# A minibinder against a Flavobacterium endo-arabinase

The binder covered a stretch of β-strands, with neighbouring helices and loops, on an endo-arabinase from Flavobacterium. This surface mixes exposed hydrophobic side chains with acidic and basic ones. All structures and binding effects here were computed, and none should be taken as an experimental result.

Target sequence: MKLKLVLYLIPSLILLSCNSKTDDAQAIKSLLEKESSSWRLGDSKTHAACWHIQPYSKILISTVDGKTLDIPAENIIKPIANSSGGTSINTNYKMSIHDDNAWVSHDEVSIAKDGKKTFSHEIRLLEKINGDWKLVGQSIHAYK

The starting binder, 73 residues long: MKKSSTISALKNLLKSALNGDVNDDDDDDIMIYIYQFLRQYADDGDDDDEDRRELMELIQQFMELMRRKKEEQ

Modelled complex:
């Protein structure tokens, strides 16, 4: 009867959903690492391609001394880049992924060319655009 | 070292922008340099670093200038 048809369909939908979430989490993690490395390498085209700036996009940086800077989002994707060098390590990823929207918290250790380390808590806001995850917002909270 | 050279270069760009010696395209370049600097070097908490204190003040003045320019359009 109709109930038995519904029971057969439910397992298939659950399987597809689980695979989609696993693929999205890995794709988001790869995007965030590509964004972080590309501007350090001076690859401004790759860096800008990690973003999809929207009218509601927001980029905030809070410094250790308690100042918050509101960086106009359109400015950070300009094709001019300085190669600062260095590397970063992102840890403690937590993700909320729902359809074409995601928000992610993680930590970052930024390691400059001279070995100096800087620490931040980060919120990253993402949307899936034409099958690709893109950044639409970022909040950076430095700490010591 | 690279941090000291980067601080000096950014300070000079900010001073030029605040004096009106740069065009609008240079303002956009300065914004991305500020973003990258803060993300790379955030703040090491050295209160005796006079260069860092001066740089942060210049950044604040530049951000205020850019806000006023946008409002005047």
């Amino acid at each position: 009867m109709k109930l038995k048809l519904v029971l057969y369909l439910i397992p298939s939908l659950i399987l597809l959903s689980c695979n989609s979430k696993t693929d999205d989490a890995q794709a988001i993690k790869s995007l965030l690492e590509k964004e972080s490395s590309s501007w350090r390498l001076g690859d401004s085209k790759t860096h800008a391609a990690c973003w999809h700036i929207q009218p509601y996009s927001k980029i905030l940086i809070s410094t250790v001394d308690g100042k918050t800077l509101d960086i106009p989002a359109e400015n950070i994707i300009k094709p001019i880049a300085n190669s600062s060098g260095g590397t970063s390590i992102n840890t403690n990823y937590k993700m909320s992924i729902h359809d074409d929207n995601a928000w992610v918290s993680h930590d970052e250790v930024s390691i400059a060319k001279d070995g100096k380390k800087t620490f931040s808590h980060e919120i990253r806001l993402l949307e899936k655009i034409n099958g690709d995850w893109k950044l639409v917002g970022q909040s950076i909270h430095a700490y010591k | 070292m690279k941090k000291s050279s980067t601080i000096s270069a950014l300070k000079n760009l900010l001073k030029s922008a605040l004096n009106g010696d740069v065009n609008d395209d240079d303002d956009d370049d300065i914004m991305i340099y500020i973003y990258q600097f803060l993300r790379q070097y955030a703040d090491d908490g050295d209160d005796d670093d006079e260069d860092r204190r001066e740089l942060m003040e210049l950044i604040q003045q530049f951000m205020e200038l850019m806000r006023r320019k946008k409002e005047e359009q």

## Arg39 to Met

According to the prediction, Arg39 to Met made the binder far worse at holding the target. From the binder's second helix, the arginine had formed salt bridges with target Glu35 and Glu108 while lying against Trp39 and Ile140. Methionine offers no charge for those acids, and the variant could not be placed reliably.

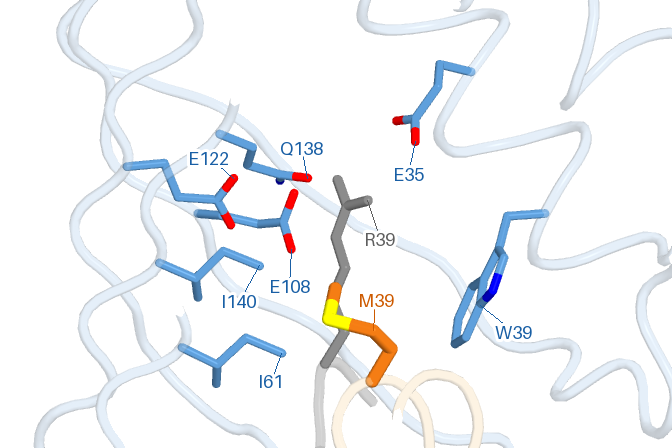
Arg39 to Met near target Glu35, Trp39 and Glu108, with the old side chain gray, the new one orange and target residues blue. In every panel, a dashed line is a polar contact in that particular model; the text goes by what most predictions agree on, which may be fewer bonds.

## Lys2 to Ile and Asp28 to Glu

With Lys2 to Ile and Asp28 to Glu, binding was predicted to be poorer. Binder Lys2 had no lasting partner, whereas Asp28, in the second helix, hydrogen-bonded to target Asn75 and paired with Lys78. A longer acid may fit less well, but the pose was uncertain and neither substitution was tested alone.

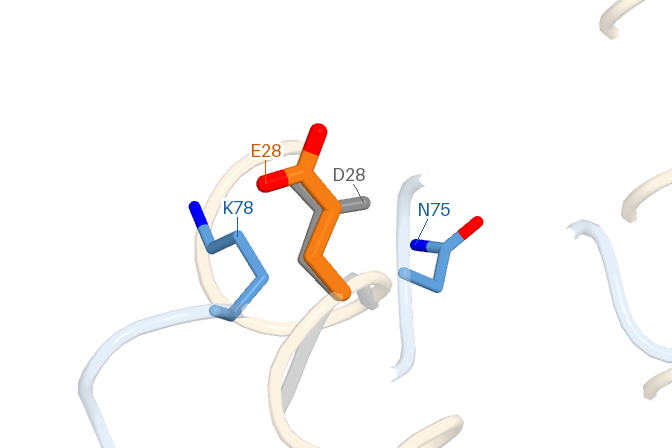
Asp28 to Glu, overlaid on the earlier pose, beside target Asn75 and Lys78.

## Asp29 to Tyr and Met56 to Glu

The modelled complex bearing Asp29 to Tyr and Met56 to Glu was about as tight as the starting one. Both original residues only grazed the target. The tyrosine reached target Ala81, while the glutamate, in the third helix, sat near the similarly charged Asp65. Neither was kept.

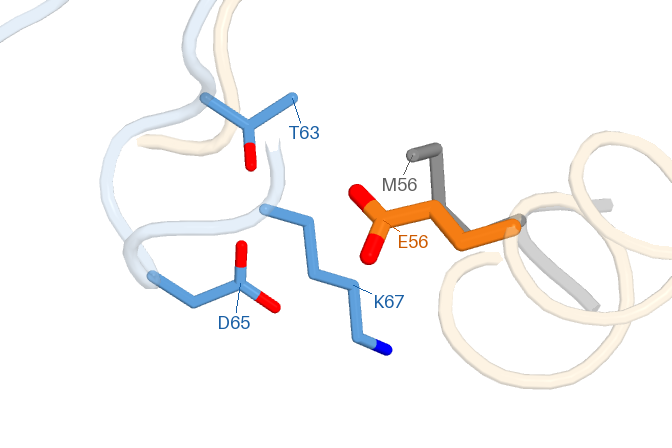
Met56 to Glu near target Thr63, Asp65 and Lys67.

## Arg39 to Gln and Arg52 to Leu

The computed verdict on Arg39 to Gln with Arg52 to Leu was strongly detrimental. No dependable pose emerged. Binder Arg52 had only brushed target Asp65, so the likelier cause was position 39, where neutral glutamine cannot form salt bridges.

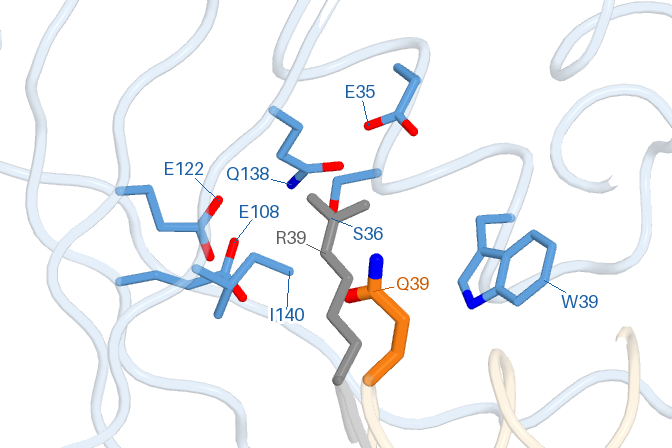
Arg39 to Gln among target Glu35, Trp39 and Glu108.

## Asp43 to Thr and Gln60 to Glu

Asp43 to Thr with Gln60 to Glu left predicted affinity essentially unaltered. In the loop after the second helix, threonine kept the aspartate's contact with target Val64 and added Thr118, Phe119, Ala142 and Tyr143. Binder Glu60 formed a salt bridge with target Lys67. The extra contacts brought no evident benefit, and the starting design stayed.

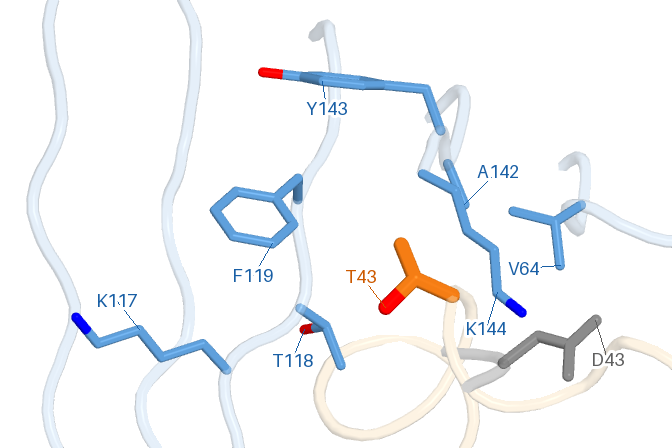
Asp43 to Thr near target Val64, Thr118 and Tyr143.

## Asp43 to Ala

Introducing Asp43 to Ala raised predicted binding, making this the best design so far. The residue moved from target Val64 to Thr118. Binder Ala42 now met target Thr63, and binder Tyr35 gained a hydrogen bond to target Glu35 and contact with Ile71. The small side chain may have let this segment settle; charge removal alone seems insufficient, since threonine also removed it.

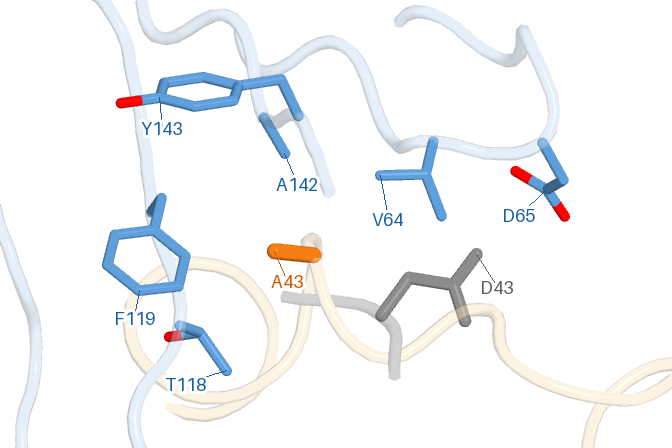
Asp43 to Ala near target Val64 and Thr118.

## Ala43 to Pro, Arg52 to Lys and Gln60 to Glu

Ala43 to Pro, Arg52 to Lys and Gln60 to Glu were predicted to hold the target no better or worse. Proline gave up the contact with target Thr118, and lysine exchanged a salt bridge to target Asp65 for proximity to the positive Lys116. Binder Glu60 again paired with target Lys67, perhaps compensating. None was carried forward.

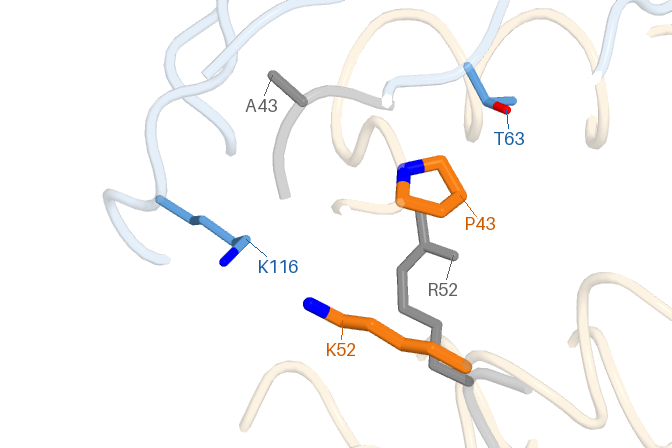
Ala43 to Pro and Arg52 to Lys near target Thr63 and Lys116, with the old binder overlaid on the new pose.

## Met31 to Ile and Gly45 to Asp

With Met31 to Ile and Gly45 to Asp, binding was expected to be better, and both were kept. In the second helix, isoleucine retained target Pro72 and Asn75 but lost Ile71. In the loop, aspartate formed a salt bridge with target Lys144, which glycine had only skimmed. That charge pair is a plausible explanation, though the substitutions were not separated.

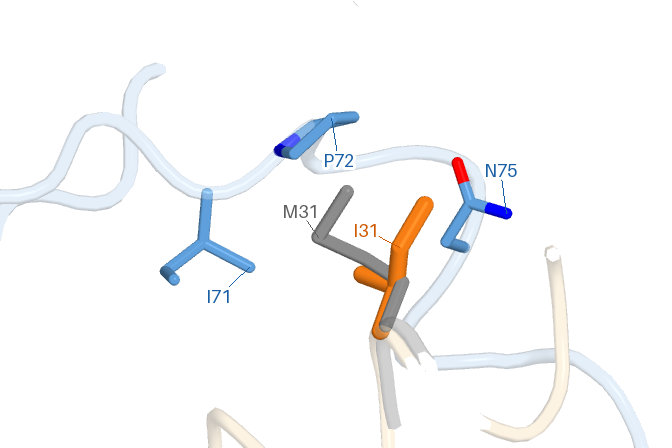
Met31 to Ile against target Ile71, Pro72 and Asn75.

## Tyr41 to Phe and Ala42 to Phe

The complex bearing Tyr41 to Phe and Ala42 to Phe was predicted to be looser than with the best design so far. Binder Phe41, ending the second helix, kept target Ala112 but lost Lys116 and the hydrogen bonds to Asp114 and Thr118. Binder Phe42 reached target Ala142, giving up Thr63 and a backbone hydrogen bond with Val64. Either the missing hydroxyl or the added bulk could be responsible.

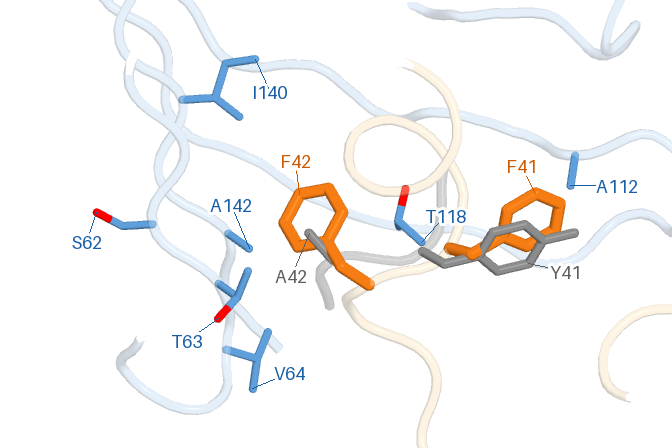
Tyr41 to Phe and Ala42 to Phe near target Thr63, Val64, Ala112 and Ala142.

## Arg39 to Ser

Arg39 to Ser was computed to be severely detrimental. Serine still touched target Trp39 and kept the backbone hydrogen bond to Ser110, but lost both salt bridges, the bond to Ser36 and the contact with Ile140. Arginine's reach and charge apparently outweighed its closeness to the target's own Arg40 and Arg124.

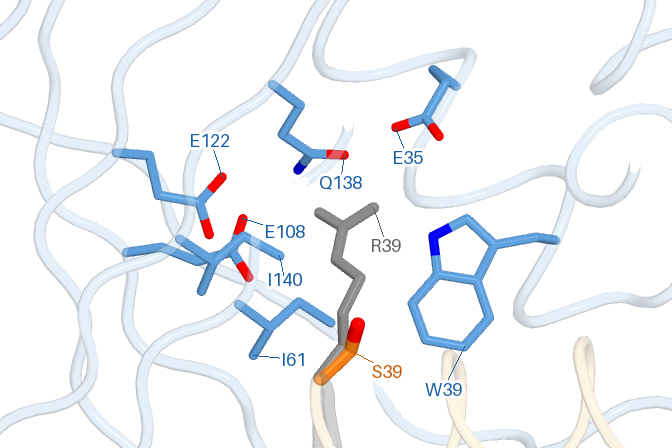
Arg39 to Ser near target Glu35, Trp39, Glu108 and Ile140.

## Ala42 to Asn and Arg67 to Gln

Ala42 to Asn with Arg67 to Gln decreased predicted affinity. Binder position 67 stayed clear of the target. Asparagine touched target Thr63 and Ala142 but, like phenylalanine, lost the backbone bond with Val64, suggesting that larger residues displace this loop.

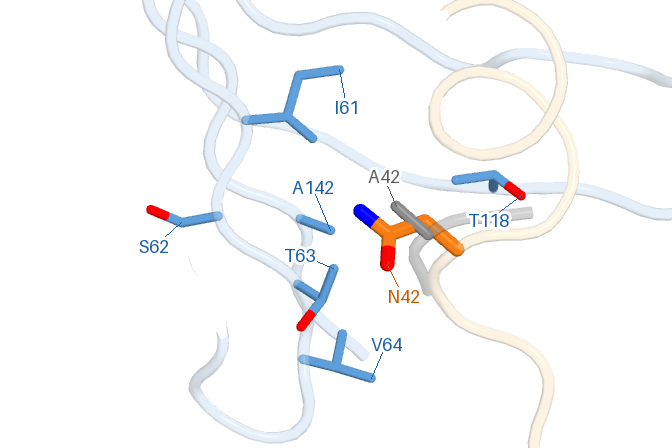
Ala42 to Asn near target Thr63, Val64 and Ala142.

## Tyr41 to Ser

Introducing Tyr41 to Ser lowered modelled binding. Tyrosine had rested against target Ala112 and Lys116 and hydrogen-bonded to Asp114, whereas serine merely brushed Thr118. A hydroxyl seems of little use here without the ring to carry it outward.

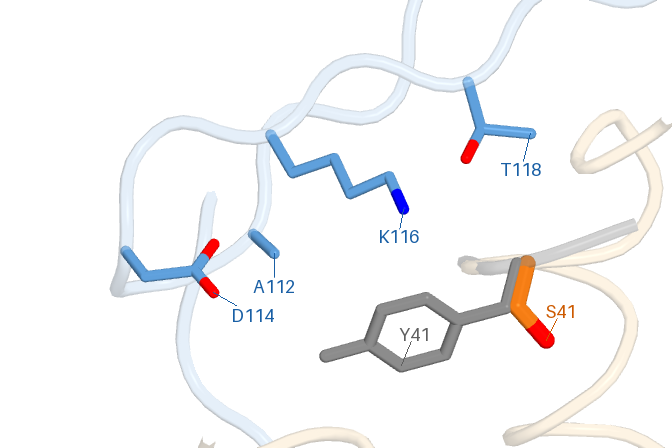
Tyr41 to Ser near target Ala112, Asp114, Lys116 and Thr118.

## Gln60 to Glu, Met63 to Leu and Met66 to Phe

According to the prediction, Gln60 to Glu, Met63 to Leu and Met66 to Phe improved the binder's hold, and all were carried forward. Along the third helix, Glu60 paired with target Lys67, and Leu63 shifted from target Ile71 and Pro72 to Leu69. Phe66 covered target Pro72 and Asn75, where methionine had made no lasting contact. Glu60 had twice appeared without a gain, so the hydrophobic substitutions may have mattered more, though neither was isolated.

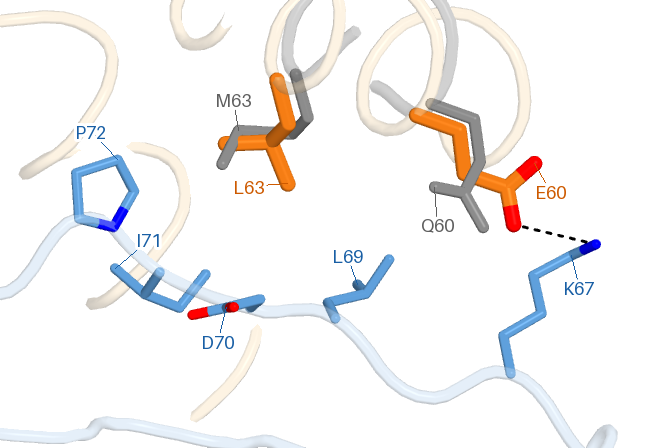
Met63 to Leu and Gln60 to Glu along target Lys67, Leu69, Ile71 and Pro72.

## Ile7 to Val, Ala9 to Leu and Asp28 to Asn

With Ile7 to Val, Ala9 to Leu and Asp28 to Asn, predicted binding was comparable, and none was kept. Binder positions 7 and 9, in the first helix, lay away from the target. Asparagine preserved the hydrogen bond to target Asn75 and contact with Lys78, so the lost salt bridge appeared dispensable.

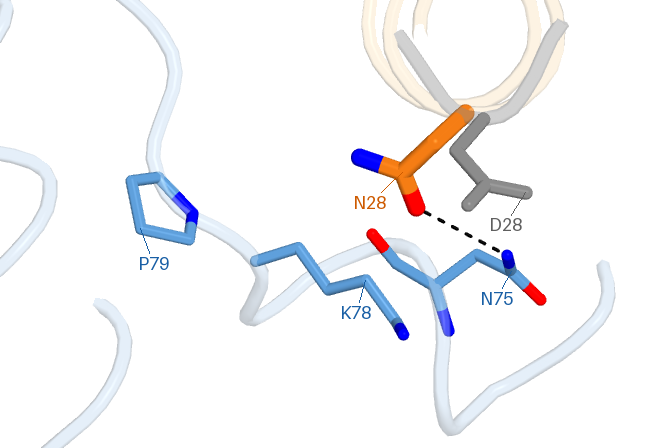
Asp28 to Asn beside target Asn75 and Lys78.

## Ala9 to Leu

The modelled complex bearing Ala9 to Leu alone was much like that of the best design so far, which was retained. Neither side chain engaged the target.

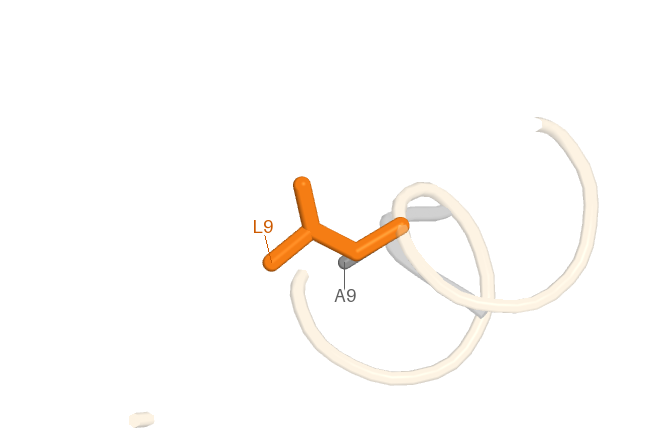
Ala9 to Leu, with no target residue near enough to draw.

## Ile34 to Val and Arg39 to Met

The computed verdict on Ile34 to Val with Arg39 to Met was detrimental. Valine lost only a glancing contact with target Ile71. Methionine kept target Ile140 and the backbone bond to Ser110, but not Trp39 or the salt bridges. The penalty was milder than for methionine earlier, perhaps because the interface had gained support elsewhere.

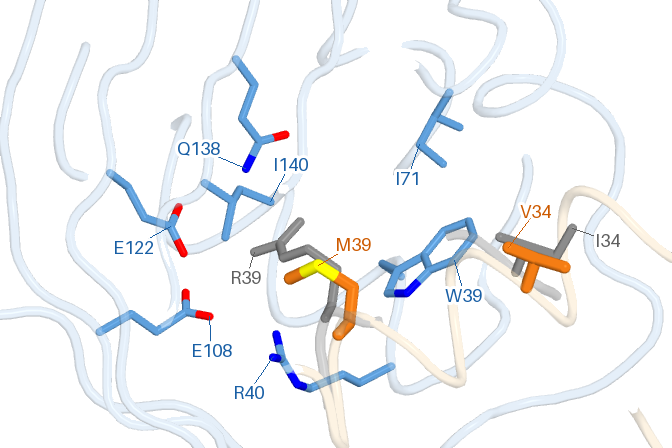
Arg39 to Met and Ile34 to Val near target Trp39, Ile71, Glu108 and Ile140.

## Gln36 to Pro

Gln36 to Pro sharply decreased predicted affinity. Glutamine had lain against target Trp39 and hydrogen-bonded to Asn82, while proline only grazed them. Lacking a backbone amide hydrogen, proline probably also distorted the second helix, consistent with shifted contacts at binder positions 28, 32 and 33.

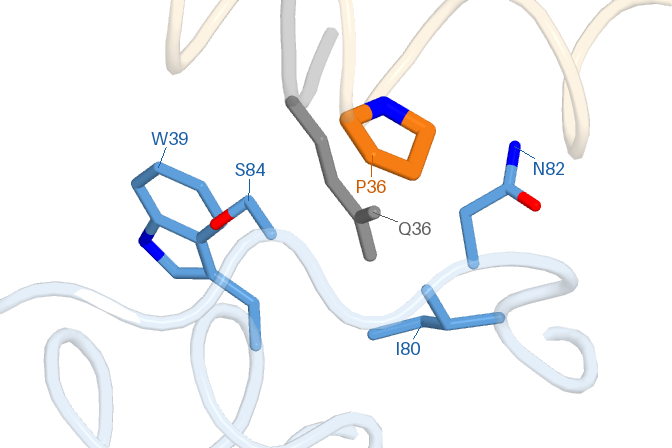
Gln36 to Pro near target Trp39, Ile80 and Asn82.

## Tyr35 to Phe, Gln40 to Glu and Ala42 to Leu

Introducing Tyr35 to Phe, Gln40 to Glu and Ala42 to Leu greatly lowered predicted binding, leaving no trustworthy pose. Binder Tyr35 had nestled among target Ile59, Ile61, Ile71 and Ile76 while hydrogen-bonding to Glu35 and Gln138. Binder Gln40 had touched target Trp39 and bonded to Ser84. The lost hydroxyl, the new charge and the bulk at position 42 could each have contributed.

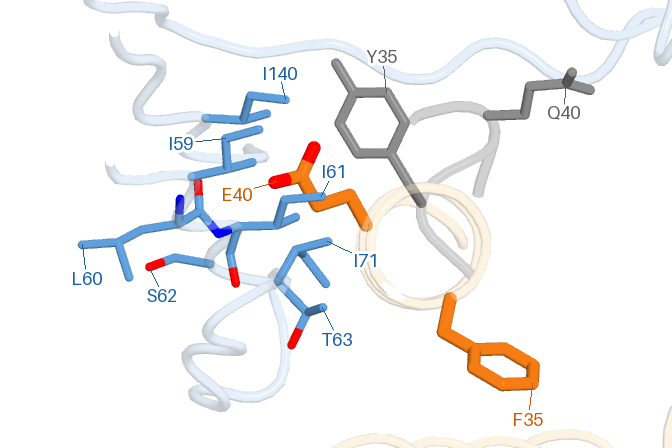
Tyr35 to Phe and Gln40 to Glu, overlaid on the earlier pose, near target Ile59, Ile61, Ile71 and Ile140.

## What this target wants from a binder

The best design overall combined Met31 to Ile, Asp43 to Ala, Gly45 to Asp, Gln60 to Glu, Met63 to Leu and Met66 to Phe. It was predicted to bind far better than the starting design, with a confidently modelled interface.

Final sequence: MKKSSTISALKNLLKSALNGDVNDDDDDDIIIYIYQFLRQYAADDDDDDEDRRELMELIEQFLELFRRKKEEQ

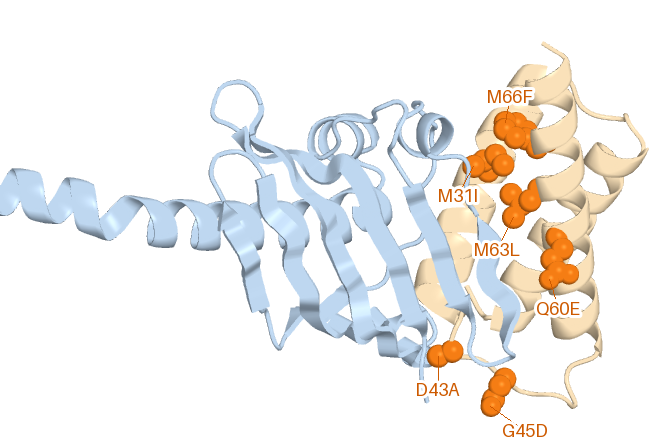
The final complex, with the target pale blue, the binder pale orange and side chains that differ from the start as orange spheres.

The predictions favor an interface carried by the binder's second helix. Position 39 wants arginine, reaching target Glu35 and Glu108, and position 41 wants tyrosine, reaching target Asp114. Tyr35, set among the target's isoleucines, and Gln36 and Gln40, beside its Trp39, look worth keeping, though only Gln36 was changed alone. Binder position 28 accepted aspartate or asparagine.

In the following loop, the predictions favor alanine at 42 and 43. With less certain individual credit, they favor acids at binder positions 45 and 60, facing target Lys144 and Lys67, and hydrophobic residues at 31, 63 and 66, covering the target around Leu69 and Pro72. They argue against neutral residues at binder position 39, proline at 36, serine at 41 and larger side chains at 42.